Nanobody replacements against Pcc1 from Thermofilum pendens

The starting design is a 118-residue nanobody that finds no reliable resting place on its target, the transcription factor Pcc1 from Thermofilum pendens. All structures here are computed, so every effect on binding is a prediction rather than a measurement.

Target sequence: MHASCACVSKSGAPLKAVVRVLGTEEEVSIIYRSLKPETEEVPRYRSKVSLSVEGGSLTLTIVSSKVSSLRASLNTYSRILLALLEIQGVVGEGARLRDSPPE

Starting binder sequence: QVQLVESGGGLVQAGGSLRLSCVVSGSISSYIFMGWYRQAPGKQRELVAAITPSGGTNYVDSVKGRFTISKDNAKKTVYLQMNSLKPEDTADYFCNLRLLSYTSPSVWGQGTQVTVSS

Structure prediction before any mutation:
């Protein structure tokens, strides 16, 4: 199972961050069911958060009008996602998905 | 502030059962999961079982089918039912609450010792 985070496109549109997790359909479905309620019950920093799954690809999309709001939302959902990956046994204690994003 | 108090550890013969409890004192805001970790002498601390607010559970492979994590929201308590215990389950067991806070991301209990004799 692999996870990645892509930087936002900024050509006059709202700011956008996309986080993708790749795995088997079963692996990503478990993460989706655990994460979906959290995206609906934690309206932080006036960002629009959506979550979708297609095959073995889980996609978290965060849209915001401000860089500060986007960064805060991204940090929050990245921490949730990392913890869910630890629960699934994909990421061991002390491991990281990639270098931590700048704060 | 939030504190975790574990109980239920002790000495048990192989094949026996124990039920660990972790009571959360203080107010709980949003959390990511509650879980049980263990650490045997000379080994690194490992995740044993975790439960999310939505009720999703996961276990390390060595305990699947033998251990069950559950929670009681009204009592602010997380349980670990440990059945068919083996000597290799001997460890200090720690409760963990993973928070959304930047400054205090985890709260840990002091641990409860489980010893399984052959």
């Amino acid at each position: 199972m692999h996870a990645s985070c892509a930087c936002v496109s900024k050509s006059g549109a709202p700011l956008k961050a996309v986080v993708r997790v790749l795995g088997t359909e079963e692996e990503v479905s478990i993460i989706y069911r655990s994460l979906k309620p959290e995206t609906e019950e934690v309206p932080r920093y006036r960002s629009k958060v959506s979550l979708s799954v297609e095959g073995g690809s889980l996609t978290l999309t965060i849209v915001s009008s401000k860089v500060s709001s986007l960064r805060a939302s991204l940090n929050t959902y990245s921490r949730i996602l990392l913890a869910l990956l630890e629960i699934q046994g994909v990421v061991g204690e002390g491991a990281r998905l990639r270098d931590s994003p700048p704060e | 502030q939030v504190q975790l108090v574990e109980s239920g550890g002790g000495l048990v013969q192989a094949g026996g059962s124990l039920r660990l409890s972790c009571v959360v004192s203080g107010s709980i805001s949003s959390y990511i999961f509650m879980g049980w970790y263990r650490q045997a002498p000379g080994k690194q601390r490992e995740l044993v079982a975790a439960i999310t607010p939505s009720g999703g559970t996961n276990y390390v492979d060595s305990v699947k089918g033998r251990f069950t994590i559950s929670k009681d929201n009204a009592k602010k308590t997380v349980y670990l039912q440990m059945n068919s215990l083996k000597p290799e389950d001997t460890a200090d067991y720690f409760c963990n609450l993973r928070l959304l806070s930047y400054t205090s991301p985890s709260v840990w209990g002091q641990g409860t010792q489980v010893t399984v004799s052959s």

Numbering runs sequentially along each chain, not by an antibody scheme. Every replacement is in the binder, whose three binding loops are CDR1, CDR2 and CDR3.

Step 1 makes p.Phe33Tyr in CDR1 and p.Asn58Tyr in CDR2, where neither original residue has dependable contacts. The variant is predicted to bind about as well as the start, which is retained. Both tyrosines lie against target Ile87, and Tyr58 also meets target Ile30, but these contacts bring no evident gain.

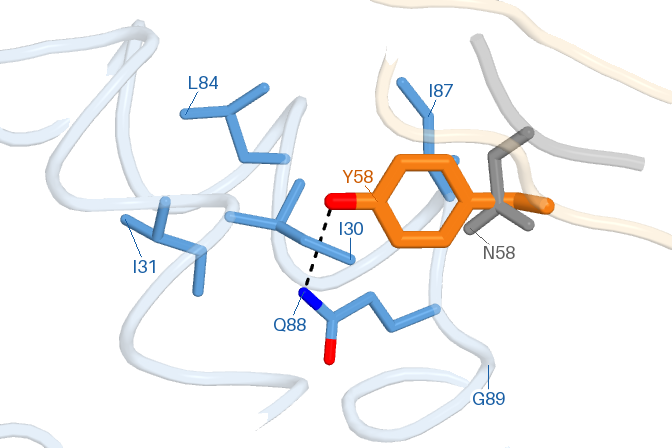
The p.Asn58Tyr site, with the old side chain gray, the new one orange, and target residues including Ile30 and Ile87 blue. Throughout, dashed lines are the polar contacts of just the one model drawn; some don't hold up in repeat predictions, and the text doesn't count them.

Step 2 tries p.Ser30Asp in CDR1 with p.Asn58Val, again with no defined contacts beforehand. The pair leaves predicted binding roughly as it is and is dropped. The binder still has no settled position to interpret.

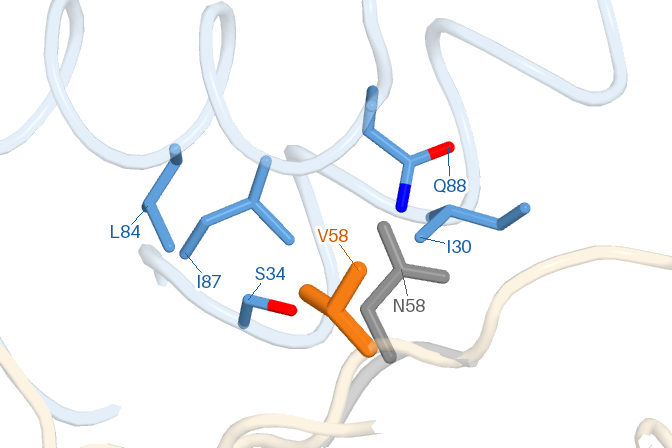
The p.Asn58Val site near target Ile30, Ile87 and Gln88, with the old binder overlaid on the new pose.

Step 3 makes p.Ser54Ala in CDR2 and p.Leu100Phe in CDR3, neither of which has an established partner. In the modeled complex, the variant binds far more favorably and becomes the best design so far. Ala54 rests against target Pro37, Glu38 and Glu41, with a backbone hydrogen bond to Glu38. Phe100 lies on target Thr76, Arg79 and Ile80, with a backbone hydrogen bond to Arg79. The two loops now hold two helices, and the broad ring may help anchor the pose, although neither replacement can be credited alone.

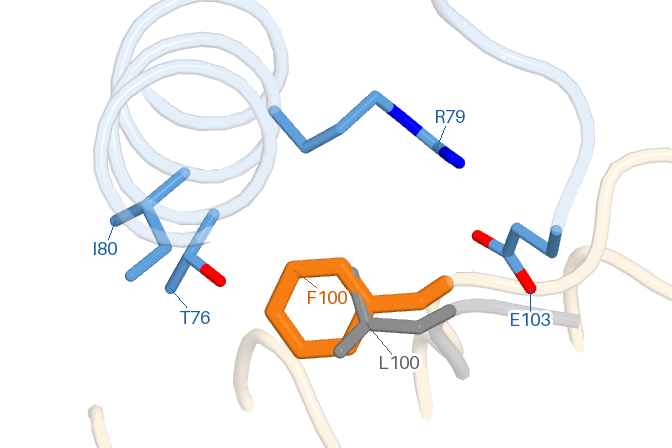
The p.Leu100Phe site near target Thr76, Arg79 and Ile80, with the old binder overlaid on the new pose.

Step 4 combines p.Ala54His and p.Gly56Val in CDR2. Ala54 sits against target Pro37, Glu38 and Glu41, while Gly56 grazes target Arg33, Ser34 and Pro37. The variant is predicted to bind worse and is set aside. His54 hydrogen-bonds to both glutamates and Val56 meets target Ser34, but the binder moves, and its Thr52 and Thr57 lose hydrogen bonds to target Glu38 and Ser34. The added bulk may unseat the loop, outweighing even a new salt bridge from binder Arg45 to target Glu93.

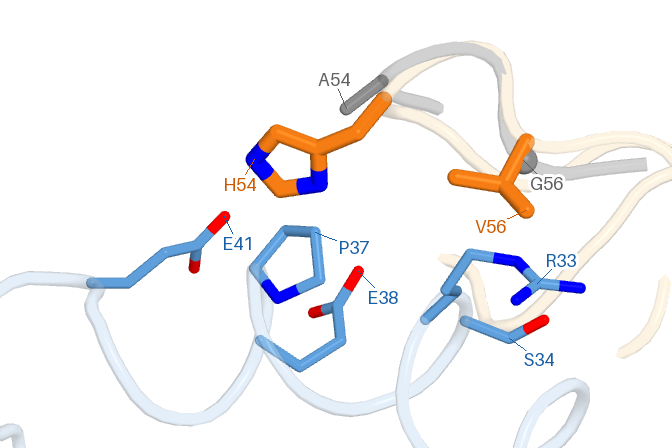
The p.Ala54His and p.Gly56Val sites near target Ser34, Glu38 and Glu41, with the old binder overlaid on the new pose.

Step 5 pairs p.Gly56Tyr with p.Ser101Thr in CDR3. The glycine skims the helix around target Ser34, and the serine brushes target Arg79. Against the best design so far, the computed hold is looser, so neither stays. Tyr56 reaches target Ile30 and Thr101 remains peripheral. The pose changes, separating binder Thr52 from target Glu38, perhaps to make room for the ring.

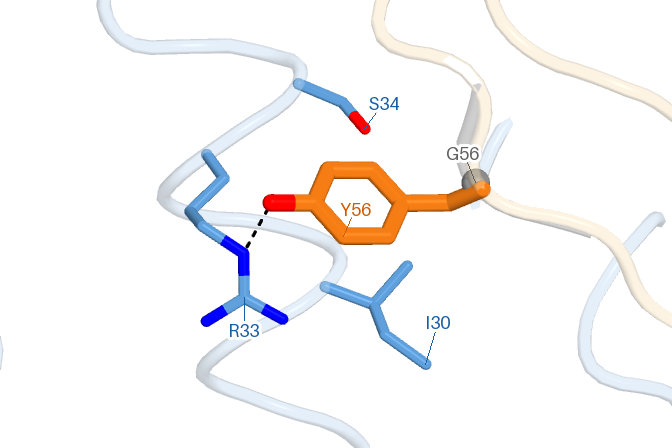
The p.Gly56Tyr site near target Ile30, Arg33 and Ser34, with the old binder overlaid on the new pose.

Step 6 makes p.Thr52Ser, p.Pro53His, p.Asn58Ile and p.Phe100Leu. Thr52 packs against and hydrogen-bonds to target Glu38, which Pro53 grazes. Asn58 touches target Ile87 and bonds to Gln88, while Phe100 covers target Thr76, Arg79 and Ile80. The set seems to hurt predicted binding greatly and is discarded. Ser52 keeps its bond but loses its packing, and Leu100 packs only against target Ile80. These losses may outweigh His53's bonds to target Glu38 and Glu41 and the broader contacts of Ile58.

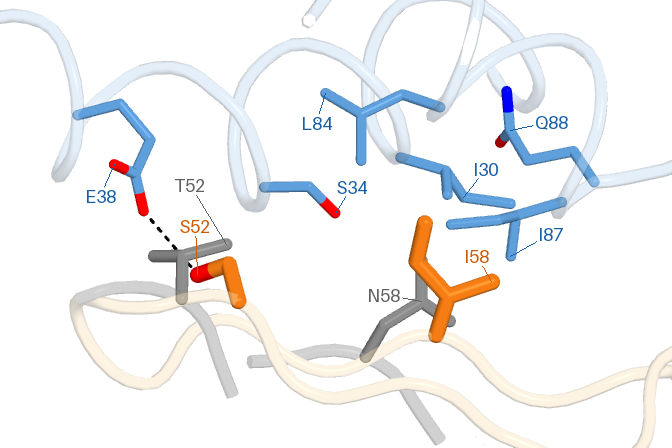
The p.Asn58Ile and p.Thr52Ser sites near target Glu38, Ile87 and Gln88.

Step 7 introduces p.Phe100Glu and p.Tyr102Trp, replacing two CDR3 rings that lean on target Arg79. With these in place, the binder is expected to bind far worse, and neither is kept. No reliable pose remains. A carboxylate is plausibly a poor substitute for a ring beside nonpolar target Ile80, even with an arginine nearby.

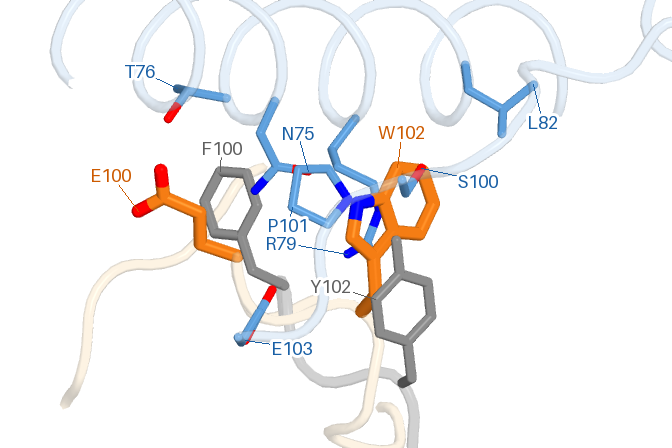
The p.Phe100Glu and p.Tyr102Trp variant overlaid on the earlier pose, near target Asn75, Thr76 and Arg79.

Step 8 makes p.Thr52Arg and p.Arg98Tyr. Thr52 bonds to target Glu38, and Arg98 in CDR3 forms a salt bridge with target Glu86. The pair sharply weakens predicted binding and is dropped. The binder's placement becomes uncertain. Tyrosine cannot supply the bridge's positive charge, and arginine may be too long for the threonine's site.

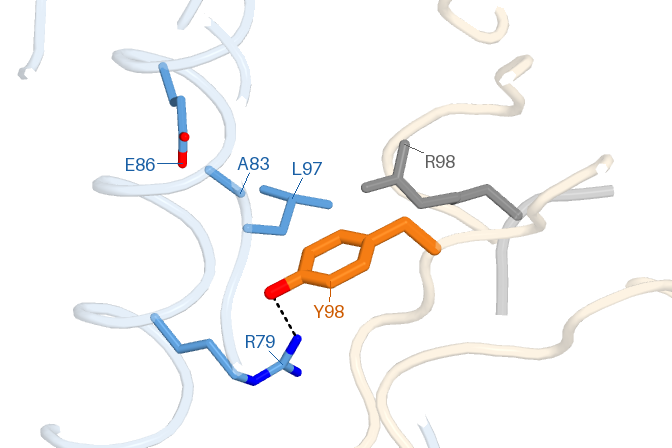
The p.Arg98Tyr site near target Arg79, Ala83 and Glu86.

Step 9 tries p.Asn58Leu and p.Leu99Gly. Asn58 contacts target Ile87 and Gln88, while Leu99 only skims target Arg79. The modeled variant binds less favorably than the best design so far, which stands. In a shifted pose, Leu58 meets target Ile30 and Ile87 without the bond to Gln88, and Gly99 has no lasting contact. Either the missing bond or a floppier CDR3 could be responsible.

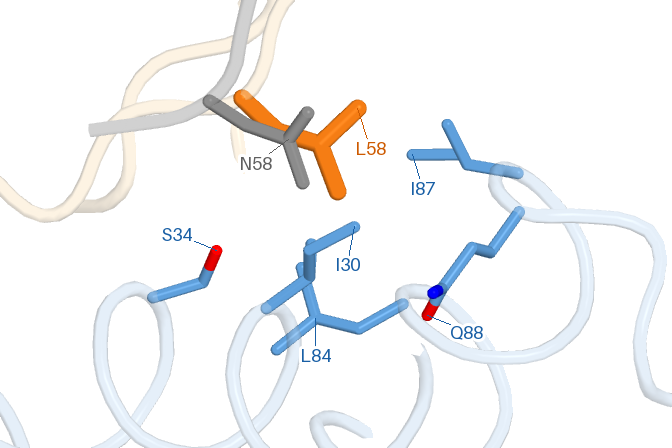
The p.Asn58Leu site near target Ile30, Ile87 and Gln88.

Step 10 combines p.Ile32Asn in CDR1 with p.Gly55Tyr in CDR2. Ile32 rests on target Ile80 and Ala83, and Gly55 lightly touches target Glu38. The variant is predicted to bind far worse and is not kept. It has no dependable pose, possibly because an amide suits that nonpolar patch poorly, or because the loop cannot accommodate a ring in place of glycine.

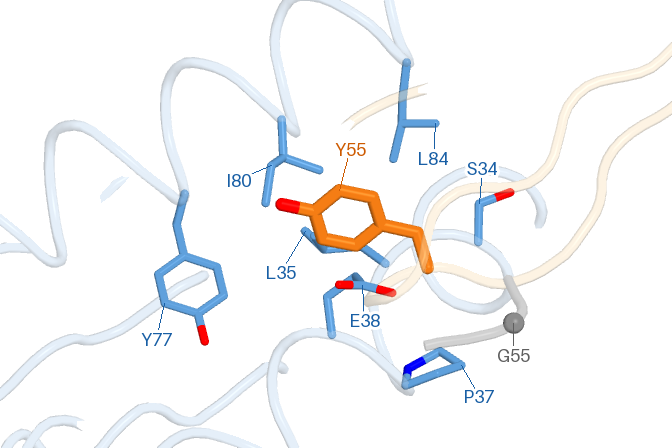
The p.Gly55Tyr variant overlaid on the earlier pose, near target Ser34, Pro37 and Glu38.

Step 11 makes p.Ile32Leu, p.Leu99Thr, p.Phe100Asp and p.Tyr102Asp. Together, the old residues cover target Thr76, Arg79, Ile80 and Ala83. The computed hold is much looser, and the set is discarded. No clear pose survives. Exchanging two rings for short acids probably strips away packing surface and adds charges that are costly to bury.

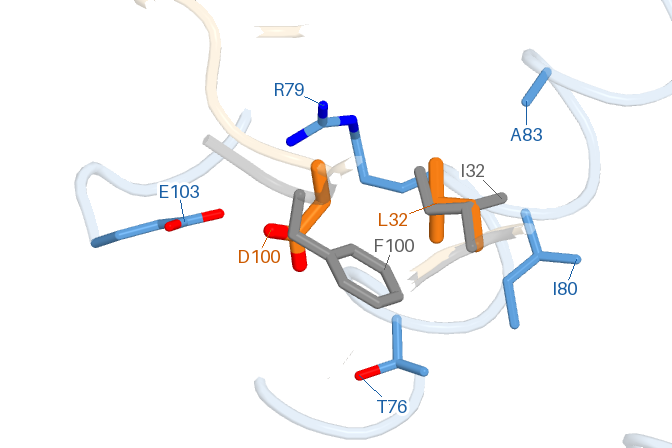
The p.Phe100Asp and p.Ile32Leu sites near target Arg79, Ile80 and Ala83, with the variant overlaid on the earlier pose.

Step 12 introduces p.Arg98His and p.Ser101His. Arg98 pairs with target Glu86, and Ser101 brushes target Arg79. The change appears to hurt predicted binding severely and is dropped. The binder again fails to settle. Histidine is shorter than arginine and mostly neutral, so a lost salt bridge would explain both this result and step 8, though neither isolates it.

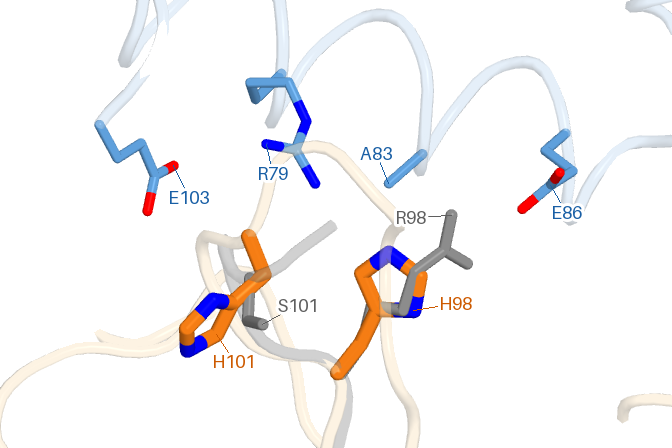
The p.Arg98His and p.Ser101His variant overlaid on the earlier pose, near target Arg79 and Glu86.

Step 13 makes p.Ser30Asp, p.Gly56Arg, p.Asn58Ile and p.Phe100Leu. Ser30 has no regular partner, Gly56 skims target Ser34 and its neighbors, Asn58 bonds to target Gln88, and Phe100 covers the patch around target Arg79. So altered, the binder is expected to bind worse, and nothing carries forward. The pose shifts, Ile58 lacks the hydrogen bond, and Leu100 keeps its backbone bond to target Arg79 but no longer packs there. Arg56 lands near target Arg33, where like charges may repel.

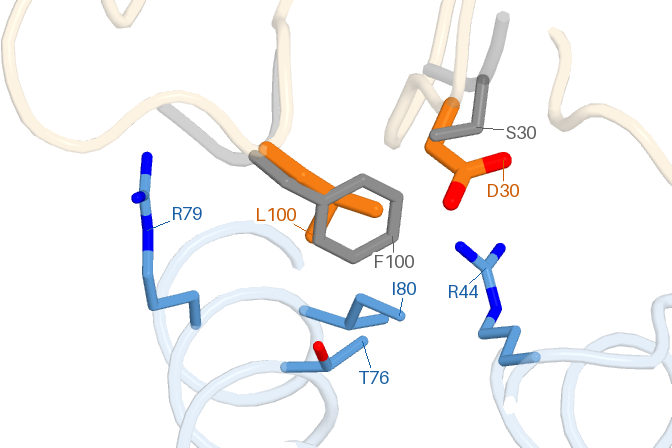
The p.Phe100Leu and p.Ser30Asp sites near target Arg44, Thr76 and Arg79, with the old binder overlaid on the new pose.

Step 14 applies p.Phe33Met and p.Asn58Tyr. Phe33 lies on target Ala83 and Ile87, and Asn58 contacts target Ile87 and Gln88. The pair strengthens predicted binding, giving a new best design so far. Met33 keeps the same partners, while Tyr58 spreads across target Ile30, Ile87 and Gln88. Binder Arg98 takes over from Ile32 against target Ala83. Wider nonpolar coverage beside a flexible methionine may explain the gain. Tyr58 brought no benefit in step 1, so any contribution probably depends on its surroundings.

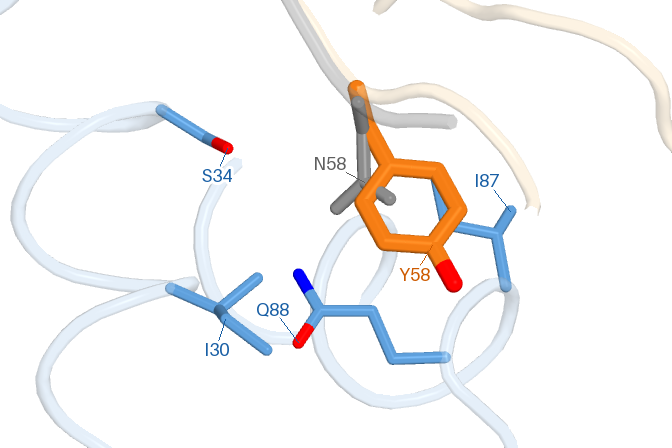
The p.Asn58Tyr site near target Ile30, Ser34, Ile87 and Gln88.

Step 15 makes p.Pro53Leu and p.Tyr102Phe. Pro53 now rests on target Glu38, and Tyr102 both packs against and hydrogen-bonds to target Arg79. The variant is predicted to bind far worse and is set aside. Phe102 keeps the packing without the bond, and Leu53 trades packing for a backbone bond to target Glu38. Losing the hydroxyl, proline's rigidity, or both could account for the drop.

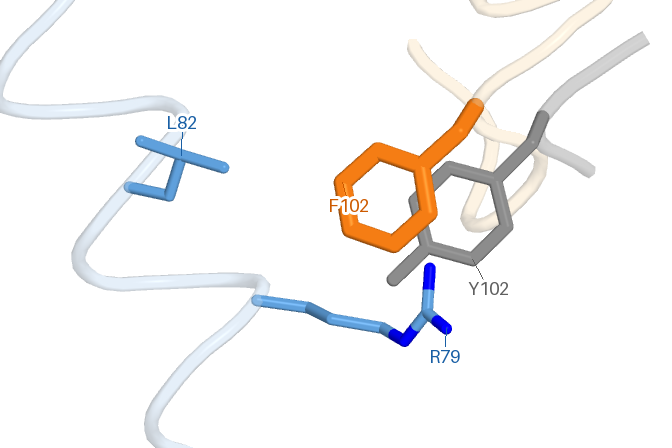
The p.Tyr102Phe site near target Arg79 and Leu82, with the old binder overlaid on the new pose.

Step 16 combines p.Ala54Ser, p.Gly56Gln, p.Ser101Asp and p.Tyr102Gln. Ala54 touches target Pro37, Glu38 and Glu41, Gly56 grazes the same helix, Ser101 has no stable partner, and Tyr102 holds target Arg79. In the modeled complex, this variant binds more favorably and becomes the best design so far. Ser54 and Gln56 both hydrogen-bond to target Glu38, and Gln56 also bonds to the backbone of target Ser34. Gln102 bonds to target Asn75, while Asp101 just reaches target Arg79. The binder shifts, bringing its framework Leu47 onto target Val90. The richer polar network plausibly helps, and could be why glutamine fits where valine, tyrosine and arginine did not, but the four effects cannot be separated.

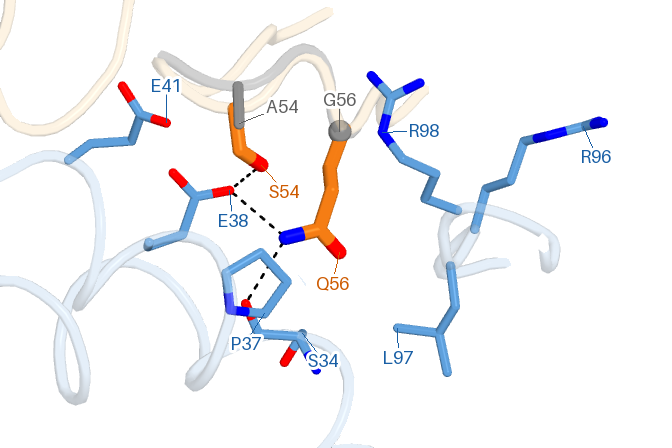
The p.Ala54Ser and p.Gly56Gln sites near target Ser34, Pro37 and Glu38, with the old binder overlaid on the new pose.

Step 17 tries p.Ile32Leu and p.Phe100Ile. Ile32 now leans on target Arg79, and Phe100 spans target Val42, Thr76, Arg79 and Ile80. The predicted hold is far looser, so neither is kept. Ile100 retains the backbone bond but stops packing against target Arg79 and Ile80, although Leu32 touches both. A small branched side chain seems unable to cover the ring's territory.

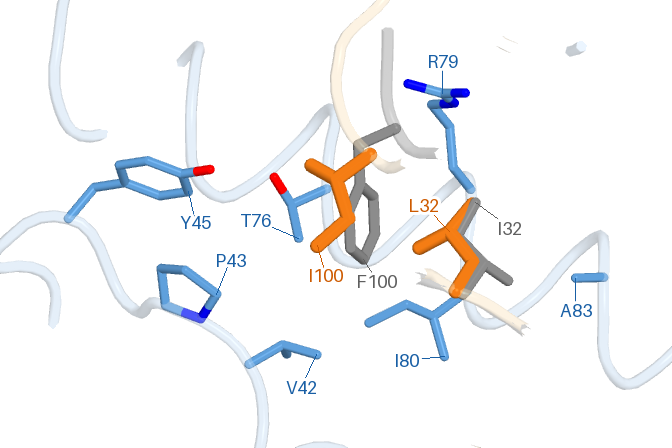
The p.Phe100Ile and p.Ile32Leu sites near target Val42, Thr76, Arg79 and Ile80.

Step 18 makes p.Gln56Gly, p.Tyr58Asn, p.Asp101Ser and p.Gln102Tyr, restoring four starting residues. Gln56 bonds to target Ser34 and Glu38, Tyr58 covers target Leu84, Ile87 and Val91, Asp101 grazes target Arg79, and Gln102 bonds to target Asn75. The reversal seems to hurt predicted binding greatly and is discarded. Tyr102 regains target Arg79, but Gly56 makes only glancing contacts, Asn58 touches just target Ile87, and the shifted framework leaves target Val90. This suggests that the four outgoing residues matter as a group.

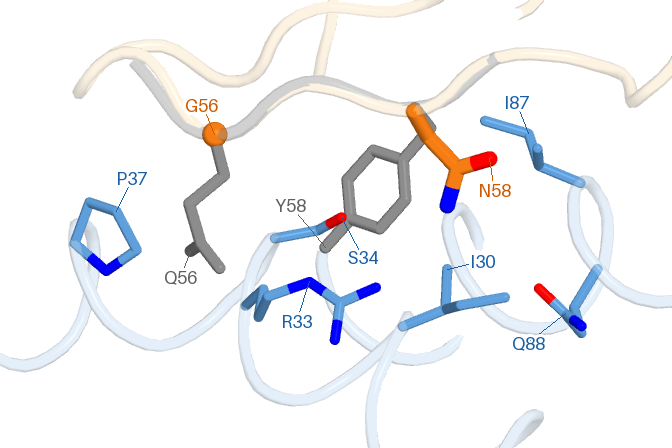
The p.Tyr58Asn and p.Gln56Gly sites near target Ser34, Pro37 and Ile87, with the old binder overlaid on the new pose.

The best design overall comes from step 16. It has a confidently modeled interface and is predicted to bind far better than the start. It carries p.Phe33Met, p.Gly56Gln, p.Asn58Tyr, p.Leu100Phe, p.Ser101Asp and p.Tyr102Gln, with position 54 back to serine.

Final binder sequence: QVQLVESGGGLVQAGGSLRLSCVVSGSISSYIMMGWYRQAPGKQRELVAAITPSGQTYYVDSVKGRFTISKDNAKKTVYLQMNSLKPEDTADYFCNLRLFDQTSPSVWGQGTQVTVSS

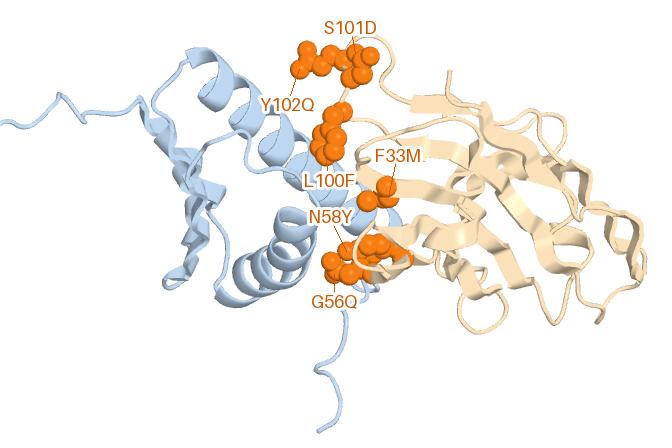
The whole final complex, with the target pale blue, the binder pale orange, and side chains that differ from the start as orange spheres.

Against this target, the predictions favor a binder that serves three patches. Around target Thr76, Arg79 and Ile80, they favor phenylalanine at binder position 100, supported by Ile32 and a hydrogen-bonding side chain at 102. From target Ala83 to Val91, they favor broad nonpolar coverage by binder Met33, Leu47, Ala50 and Tyr58, with Arg98 pairing with target Glu86. Around target Ser34 and Glu38, they favor a CDR2 that keeps Pro53 and offers neutral hydrogen-bonding groups through Thr52, Ser54 and Gln56.

The predictions disfavor aliphatic or acidic residues at binder position 100, loss of the positive charge at 98, extra bulk at 52 through 55, and valine, tyrosine or arginine at 56. Because every step changes several residues, each preference is an inference from combinations.